Client: My target is the plant protein glutaredoxin-C1: MSNSNSPSSSSLSMDIDESTETRINRLISEHPVIIFTRSSSCCMCHVMRNLLFTIGVHPTVIQLDDNEIPAVPTTSDHSLTPAAFIGGICIGGLESLVALHVTGHLVPKLVQVGALWN

My starting antibody Fv is: VH: QVQLQQSGPRLVRPSQTLSLTCAISGDSISNRDSSWSWIRQSPSRGLEWLGRTTVYYSGDNYYAVSVKSRITVNPDTSRNQFTLQLNSVTPEDTALYYCARNYRYPSTNSRTYYWGQGTLVTVSS VL: QSALTQPASVSGSPGQSITISCTGTSSDIGRFDYVSWYQQHPDKAPKVLLYDVSKRPSGVSSRFSGSKSGNTASLTISGLQAEDQADYHCSSLANGGRRVFGGGTKLTVL

Here is the predicted structure of the unmutated complex.
């Protein structure tokens, strides 16, 4: 059992091959804030991370191959990367994240999922 | 009902490490809806949040800037407790130390801290 | 030096209302609405009175109310009673995810 860009501390089951879709859904459920990206060094990913760092949140960033991207369960812009998930819910990319922030909805979501502690 | 039981020495010599333990009953240290903090109180500085821990997450903002070079807060899942270690103490670290639990859901019994009874630690030769 | 500024002391007579202020920078208190207030009697651990600016946990009297405007939060105690004599602390979630406290206010009931 392996994952290409995930830190792994507990592949705890016997070695049943995990599909890309199953791995991605598991990662979404395990991490309060997670970003999937084609490149962790892209400008949009850096800006998303820096916004969250300034608030006090350190997202998990997973780099995916082109053949893995279709398995990411986005809602309306299905091939958008980087894509952020908060508490299992797809937020979208940089524009969506910034929109949540400037309307005052981002921080309450981060508190609700335990990424930020009141 | 959550209860927090503090233990540890009440006198520590300068330059040594202050170590305190907070045992948890009525909740689990691994509860994803809880975080666990140390807070101290002194006449000169009032209440001062020192740091927090959760089992599954860490970061530089888990510790107060004033102590982050000297502090560690660790969970102990096998004993359902968490610890404070504060290195290189001076008499200015003399304070009443509290452990506390912060619960995330506002619709229950608040997202505020539940406090232990406190441990007065004196740092003196 | 505390991140949040409270008056060192306030006083009032039984039956009156008093207000305790808690002021900080936009980074320390202005960005979020996660202000809590604690009451502390001598030799006791602090007890929460309000969270999220104005919400009361069960068991806290409606005589305690809270508000926030800009960088200042306020605790109001109406119908002052002798047992309200205590220290009062404000606390906020600061930008960057750290918690900050005020210096505390000693309330004397005359």
């Amino acid at each position: 059992m392996s994952n290409s860009n995930s830190p792994s501390s507990s592949s705890l089951s016997m070695d049943i091959d995990e599909s890309t879709e199953t791995r991605i859904n598991r990662l979404i459920s395990e991490h309060p804030v997670i970003i999937f990206t084609r490149s962790s060094s892209c400008c949009m990913c850096h800006v998303m991370r820096n916004l969250l760092f300034t608030i006090g949140v350190h997202p998990t960033v997973i780099q995916l191959d082109d053949n893995e991207i279709p398995a990411v369960p986005t809602t309306s812009d299905h091939s958008l990367t980087p894509a952020a998930f908060i508490g299992g819910i797809c937020i979208g990319g940089l524009e969506s994240l910034v929109a949540l922030h400037v309307t005052g909805h981002l921080v309450p979501k981060l508190v609700q999922v335990g990424a930020l502690w009141n | 009902q959550v209860q927090l039981q503090q233990s540890g020495p009440r006198l520590v010599r300068p330059s040594q490490t202050l170590s305190l333990t907070c045992a948890i009953s009525g909740d689990s240290i691994s509860n994803r809806d809880s975080s666990w903090s140390w807070i101290r109180q002194s006449p000169s500085r009032g209440l001062e949040w020192l740091g927090r821990t959760t089992v599954y997450y860490s970061g530089d903002n888990y510790y107060a800037v004033s102590v982050k070079s000297r502090i560690t807060v660790n969970p102990d899942t096998s004993r359902n407790q968490f610890t404070l270690q504060l290195n290189s103490v001076t008499p200015e670290d003399t304070a009443l130390y509290y452990c506390a639990r912060n619960y995330r859901y506002p619709s229950t019994n608040s997202r505020t801290y539940y406090w232990g009874q406190g441990t007065l630690v004196t740092v003196s030769s | 030096q505390s991140a949040l500024t409270q008056p060192a002391s306030v006083s009032g007579s039984p039956g009156q209302s008093i207000t305790i202020s808690c002021t900080g920078t936009s980074s320390d208190i202005g960005r979020f609405d996660y202000v809590s207030w604690y009451q502390q009697h001598p030799d006791k651990a602090p007890k929460v009175l309000l969270y999220d600016v104005s919400k009361r946990p069960s068991g806290v009297s409606s005589r305690f109310s809270g508000s926030k405007s800009g960088n200042t939060a306020s605790l109001t105690i109406s119908g002052l009673q002798a047992e309200d004599q205590a220290d009062y602390h404000c606390s906020s979630l600061a930008n960057g995810g750290r918690r900050v406290f005020g210096g505390g206010t000693k309330l004397t009931v005359l």

How does it sit?

Consultant: All structures and binding effects here are computed rather than measured, so they may be mistaken. Numbering is sequential along each chain, and antibody residues are marked VH or VL.

The Fv surrounds the target's last residues. VH Ser35, Arg52 and Thr54 lie against target Trp117, while VH Asn102, VL Asp52 and VL Arg99 hydrogen-bond to target Asn118. VL Gly96 and Gly97 make backbone hydrogen bonds around target Thr54 and Ile55.

Client: Is the VH Ser35Tyr/VL Leu93Phe mutant a gain, a loss or neutral for predicted binding?

Consultant: Both original residues touch target Trp117, and the leucine also meets target Leu116. A large predicted loss, with no reliable pose. The rings may crowd the tryptophan, though neither is tested alone.

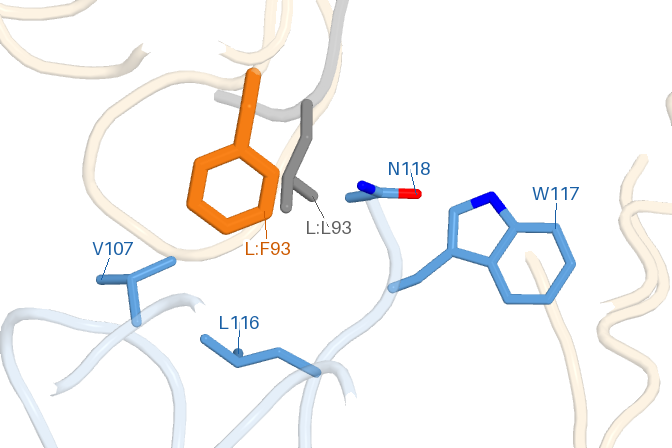
VL Leu93Phe near target Leu116 and Trp117, with the old side chain gray, the new one orange and target residues blue. Throughout, dashed lines are the polar contacts of just the one model drawn; the description keeps to bonds found in a majority of the models.

Client: Evaluate VH Asp33Tyr/VH Arg104Met/VL Leu93Trp: is the modelled binder better, worse or equivalent?

Consultant: The aspartate grazes target Trp117, the arginine lies against target Gln112 and bonds to its backbone, and the leucine contacts target Leu116 and Trp117. A far worse binder, as modelled, with no dependable placement. Methionine cannot keep that hydrogen bond, and tryptophan may be too bulky.

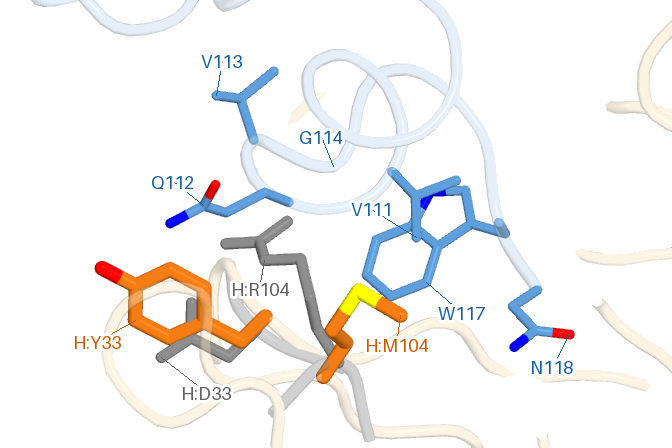
VH Arg104Met/Asp33Tyr overlaid on the earlier pose, with target Gln112 and Trp117.

Client: Is it predicted to bind better or worse after VH Arg32His/Ser35Val?

Consultant: The arginine brushes target Glu30 and Trp117, and the serine rests against that tryptophan. Much worse, the prediction says, and the pose is uncertain. Branched valine might fit poorly in serine's space, but histidine could also be responsible.

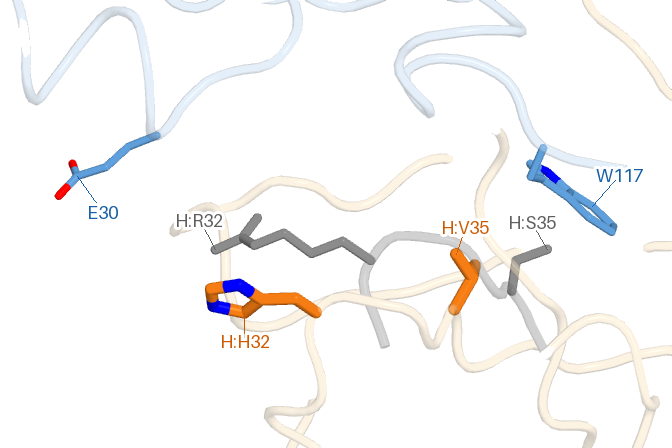
VH Arg32His/Ser35Val with target Glu30 and Trp117.

Client: Classify the effect of VH Thr54Phe/Arg104Asn on computed affinity: enhancing, neutral or detrimental?

Consultant: The threonine supports target Trp117, and the arginine holds target Gln112. Predicted to be strongly detrimental, without a credible pose. Phenylalanine may obstruct the tryptophan, and asparagine may be too short to reach the target backbone.

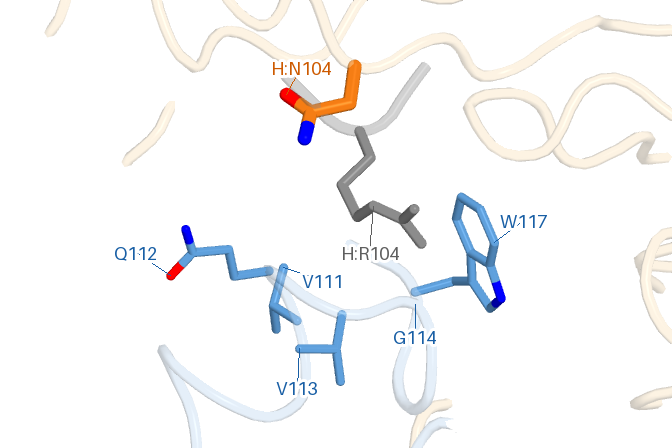
VH Arg104Asn overlaid on the earlier pose, near target Val111 and Gln112.

Client: Label VH Arg111Lys: gain, loss or neutral?

Consultant: This arginine leans on target Val111. A predicted gain, making this the best design so far. The lysine has no stable target contact, while VH Arg104 now meets target Trp117. The loop may settle differently, but the contacts offer no clear explanation.

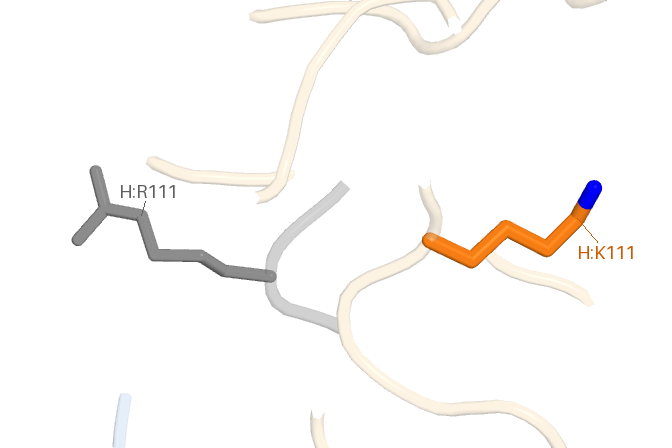
VH Arg111Lys, with the old binder overlaid on the new pose and no target residue close enough to draw.

Client: Building on that, is VH Asp33Ile/Asn102Thr better, worse or equivalent?

Consultant: The aspartate skims target Trp117, and the asparagine bonds to the backbone of target Asn118. Far worse predicted binding, with no settled pose. Shorter threonine may miss that bond, although isoleucine's share is unknown.

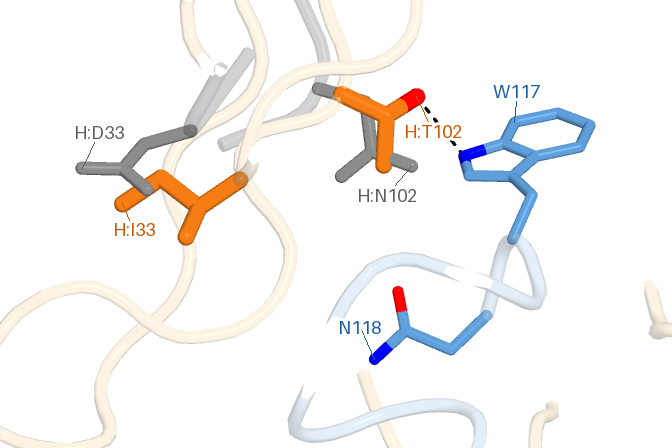
VH Asn102Thr/Asp33Ile with target Trp117 and Asn118.

Client: Would predicted binding be better or worse after VL Tyr34Gln?

Consultant: The tyrosine sits against target Val111 and Asn118. Much worse, by prediction, and no trustworthy pose emerges. Flexible glutamine probably cannot replace the ring's broad packing surface.

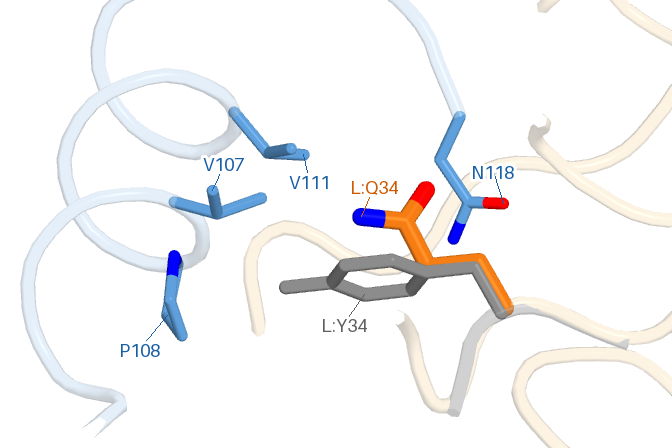
VL Tyr34Gln overlaid on the earlier pose, near target Val107, Val111 and Asn118.

Client: Is VH Asp33Leu/Gly59Leu enhancing, neutral or detrimental?

Consultant: The aspartate only just reaches target Trp117, as the glycine does target His58. Strongly enhancing for computed affinity, so both substitutions join the best design so far. VH Leu33 still only grazes the tryptophan, and VH Leu59 has no persistent contact. VL Asp52 gains packing against target Asn118, while VH Arg104 leaves target Trp117. Removing a charge near the tryptophan or restricting a flexible loop might help, but the contacts hardly explain so large an effect.

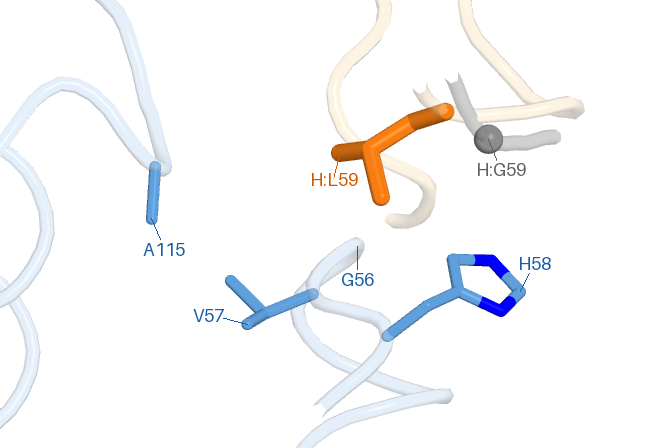
VH Gly59Leu near target Gly56, Val57 and His58.

Client: Gain, loss or neutral for VH Arg52Phe/Arg104Asp?

Consultant: These arginines contact target Trp117 and Gln112, respectively. A large loss is expected, and the pose is unresolved. Two positive charges disappear, and aspartate cannot donate the hydrogen bond to the target backbone; either could matter.

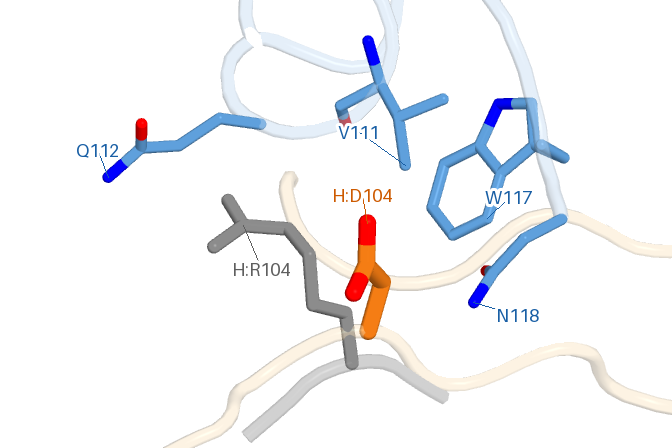
VH Arg104Asp overlaid on the earlier pose, near target Gln112 and Trp117.

Client: Is VL Arg31Tyr/Leu93Phe expected to make a better, worse or equivalent binder?

Consultant: The arginine lightly touches target Thr54, Ile55 and His101, and the leucine now only brushes target Leu116 and Trp117. Far worse in the prediction, with no convincing placement. Each mutant with a ring at VL 93 fares badly, which suggests limited room, but each carries other substitutions too.

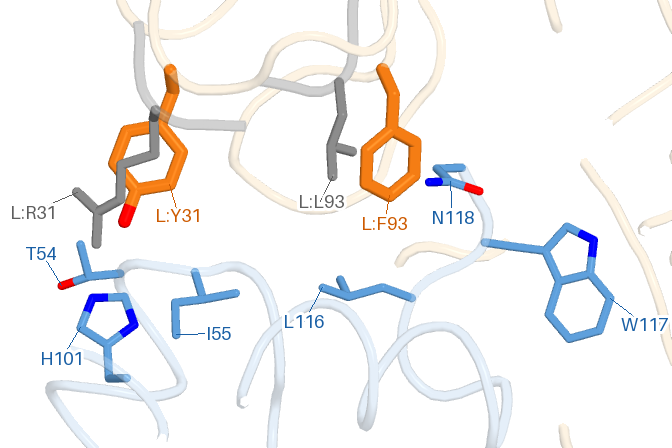
VL Leu93Phe/Arg31Tyr with target Thr54, Ile55, Leu116 and Trp117.

Client: Would it be expected to bind better or worse with VH Arg104Thr/VL Phe32Trp?

Consultant: The arginine bonds to the backbone of target Gln112, and the phenylalanine covers target Val107. Much worse, as computed, with no reliable pose. Threonine probably lacks the reach, and the larger ring may fit the helix poorly.

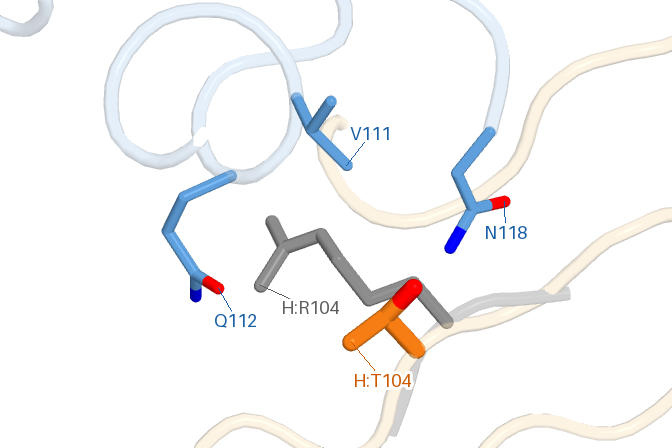
VH Arg104Thr near target Val111, Gln112 and Asn118.

Client: How would you classify VH Leu59Gly/Asn109Gly/Lys111Arg?

Consultant: The leucine has no lasting contact, the asparagine grazes target Gln112, and the lysine by now rests on target Asn118. Strongly detrimental to predicted affinity. The restored arginine touches target Asn118 and bonds to the backbone of target Val111. VH Gly59 brushes target His58, VH Gly109 holds nothing, and VL Leu93 gains contact with target Asn118.

However, target Asn118 loses its bond with VH Asn102 and its packing with VL Asp52. The two glycines may loosen the loops.

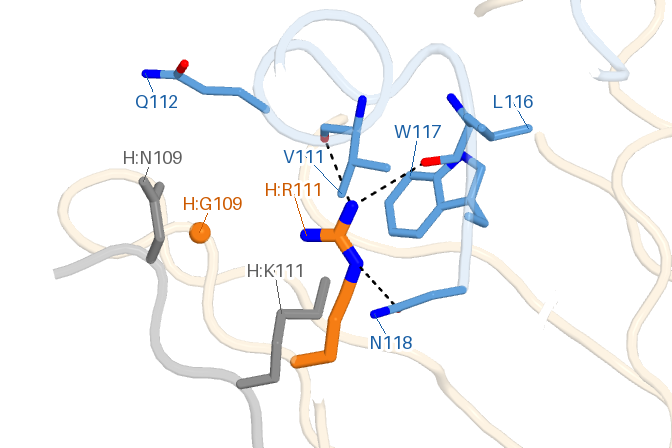
VH Lys111Arg/Asn109Gly with target Val111, Gln112 and Asn118.

Client: Label VH Arg52Phe alone: gain, loss or neutral?

Consultant: The arginine flanks target Trp117. A large predicted loss, again without a dependable pose, so this substitution is damaging even with VH Arg104 intact. Arginine may offer the tryptophan a cation–π interaction that neutral phenylalanine cannot.

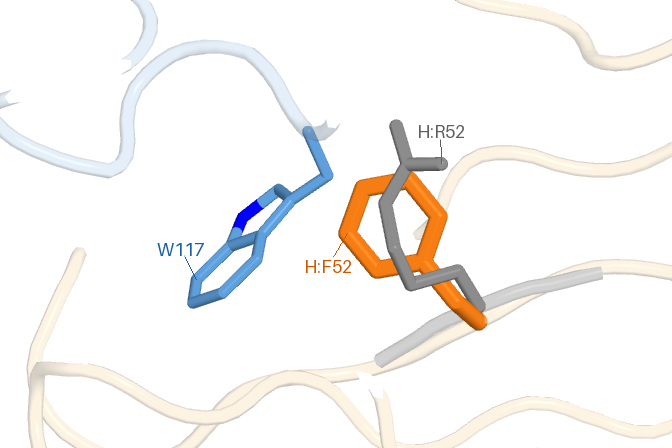
VH Arg52Phe overlaid on the earlier pose, beside target Trp117.

Client: Evaluate VH Tyr105Asp/VH Lys111Arg/VL Asn95Leu: better, worse or equivalent?

Consultant: The tyrosine has no consistent contact, the lysine touches target Asn118, and the asparagine skims target Thr54 and Ile55. A better binder, as modelled, and now the best design so far. VH Arg111 contacts target Trp117 and Asn118, hydrogen-bonding to the latter, VL Leu95 settles against target Thr54, and VH Asp105 has no steady partner. Target Asn118 gains packing from VH Tyr113 and loses it from VL Asp52. The new hydrogen bond and leucine's nonpolar contact plausibly help, but neither is isolated.

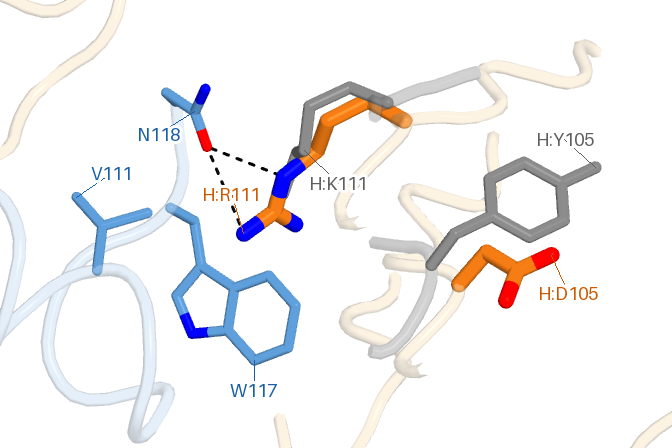
VH Lys111Arg/Tyr105Asp with target Val111, Trp117 and Asn118.

Client: Better or worse after VH Tyr113Lys/VL Gly96Arg?

Consultant: The tyrosine lies against target Asn118 and bonds to its backbone, while the glycine pairs with the backbone of target Thr54 and Ile55. Much worse predicted binding. VL Arg96 keeps those backbone bonds, but VH Lys113 loses hold of the target. VH Asn102 also loses its bond to target Asn118, and VH Thr54 leaves target Trp117. New contacts from VH Arg32 to target Ser29 and Glu30, and from VL Leu93 to target Leu116, apparently cannot compensate. Losing the tyrosine seems the likelier cause, though that is an inference.

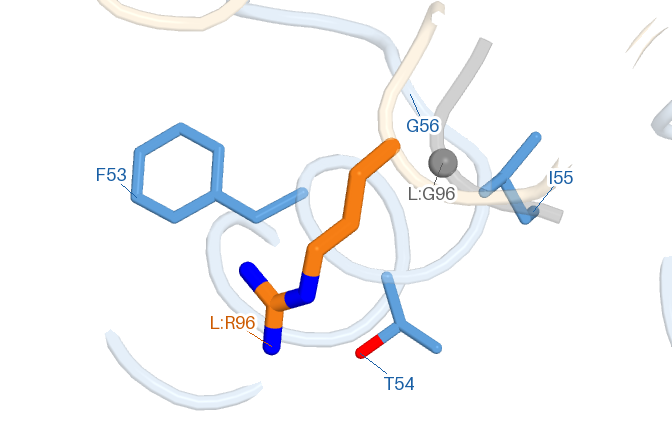
VL Gly96Arg near target Thr54, Ile55 and Gly56.

Client: Which design comes out best overall?

Consultant: The one carrying VH Asp33Leu/Gly59Leu/Tyr105Asp and VL Asn95Leu, with VH Arg111 restored. It is predicted to bind far better than the start, in a confident pose where VH Leu59 meets target His58 and VH Tyr57 meets target Pro32.

Its sequence is: VH: QVQLQQSGPRLVRPSQTLSLTCAISGDSISNRLSSWSWIRQSPSRGLEWLGRTTVYYSLDNYYAVSVKSRITVNPDTSRNQFTLQLNSVTPEDTALYYCARNYRDPSTNSRTYYWGQGTLVTVSS VL: QSALTQPASVSGSPGQSITISCTGTSSDIGRFDYVSWYQQHPDKAPKVLLYDVSKRPSGVSSRFSGSKSGNTASLTISGLQAEDQADYHCSSLALGGRRVFGGGTKLTVL

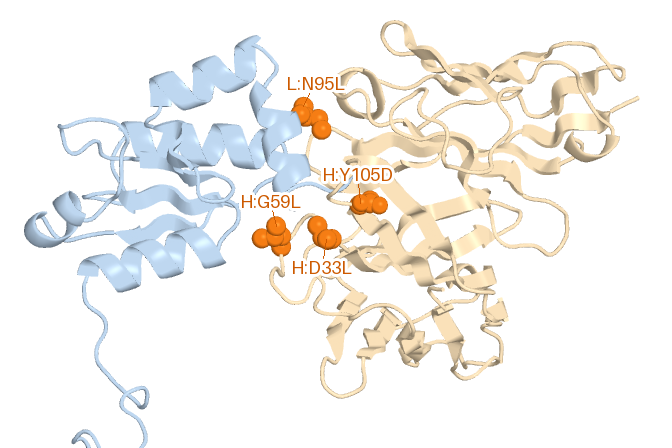
The whole final complex, with the target pale blue, the binder pale orange and side chains that differ from the start as orange spheres.

Client: What does this target want from a binder?

Consultant: The predictions favor enclosing target Trp117 with small side chains at VH 35 and 54, arginine at VH 52 and leucine at VL 93. Around target Asn118, they favor hydrogen-bonding partners: VH Asn102, Arg111 and Tyr113, and VL Asp52 and Arg99. The choice between arginine and lysine at VH 111 may depend on the other substitutions.

Along the target's helices, they favor the rings of VL Phe32 and Tyr34, the long reach of VH Arg104 and the backbone bonds of VL Gly96. Leucines at the rim, at VH 33, VH 59 and VL 95, accompany predicted gains, though only in combinations.

The clearest substitutions to avoid are VH Arg52Phe and VL Tyr34Gln. Combined mutants also argue, less directly, against adding bulk at VH 35, VH 54 or VL 93, or replacing VH Asn102, Arg104 or Tyr113.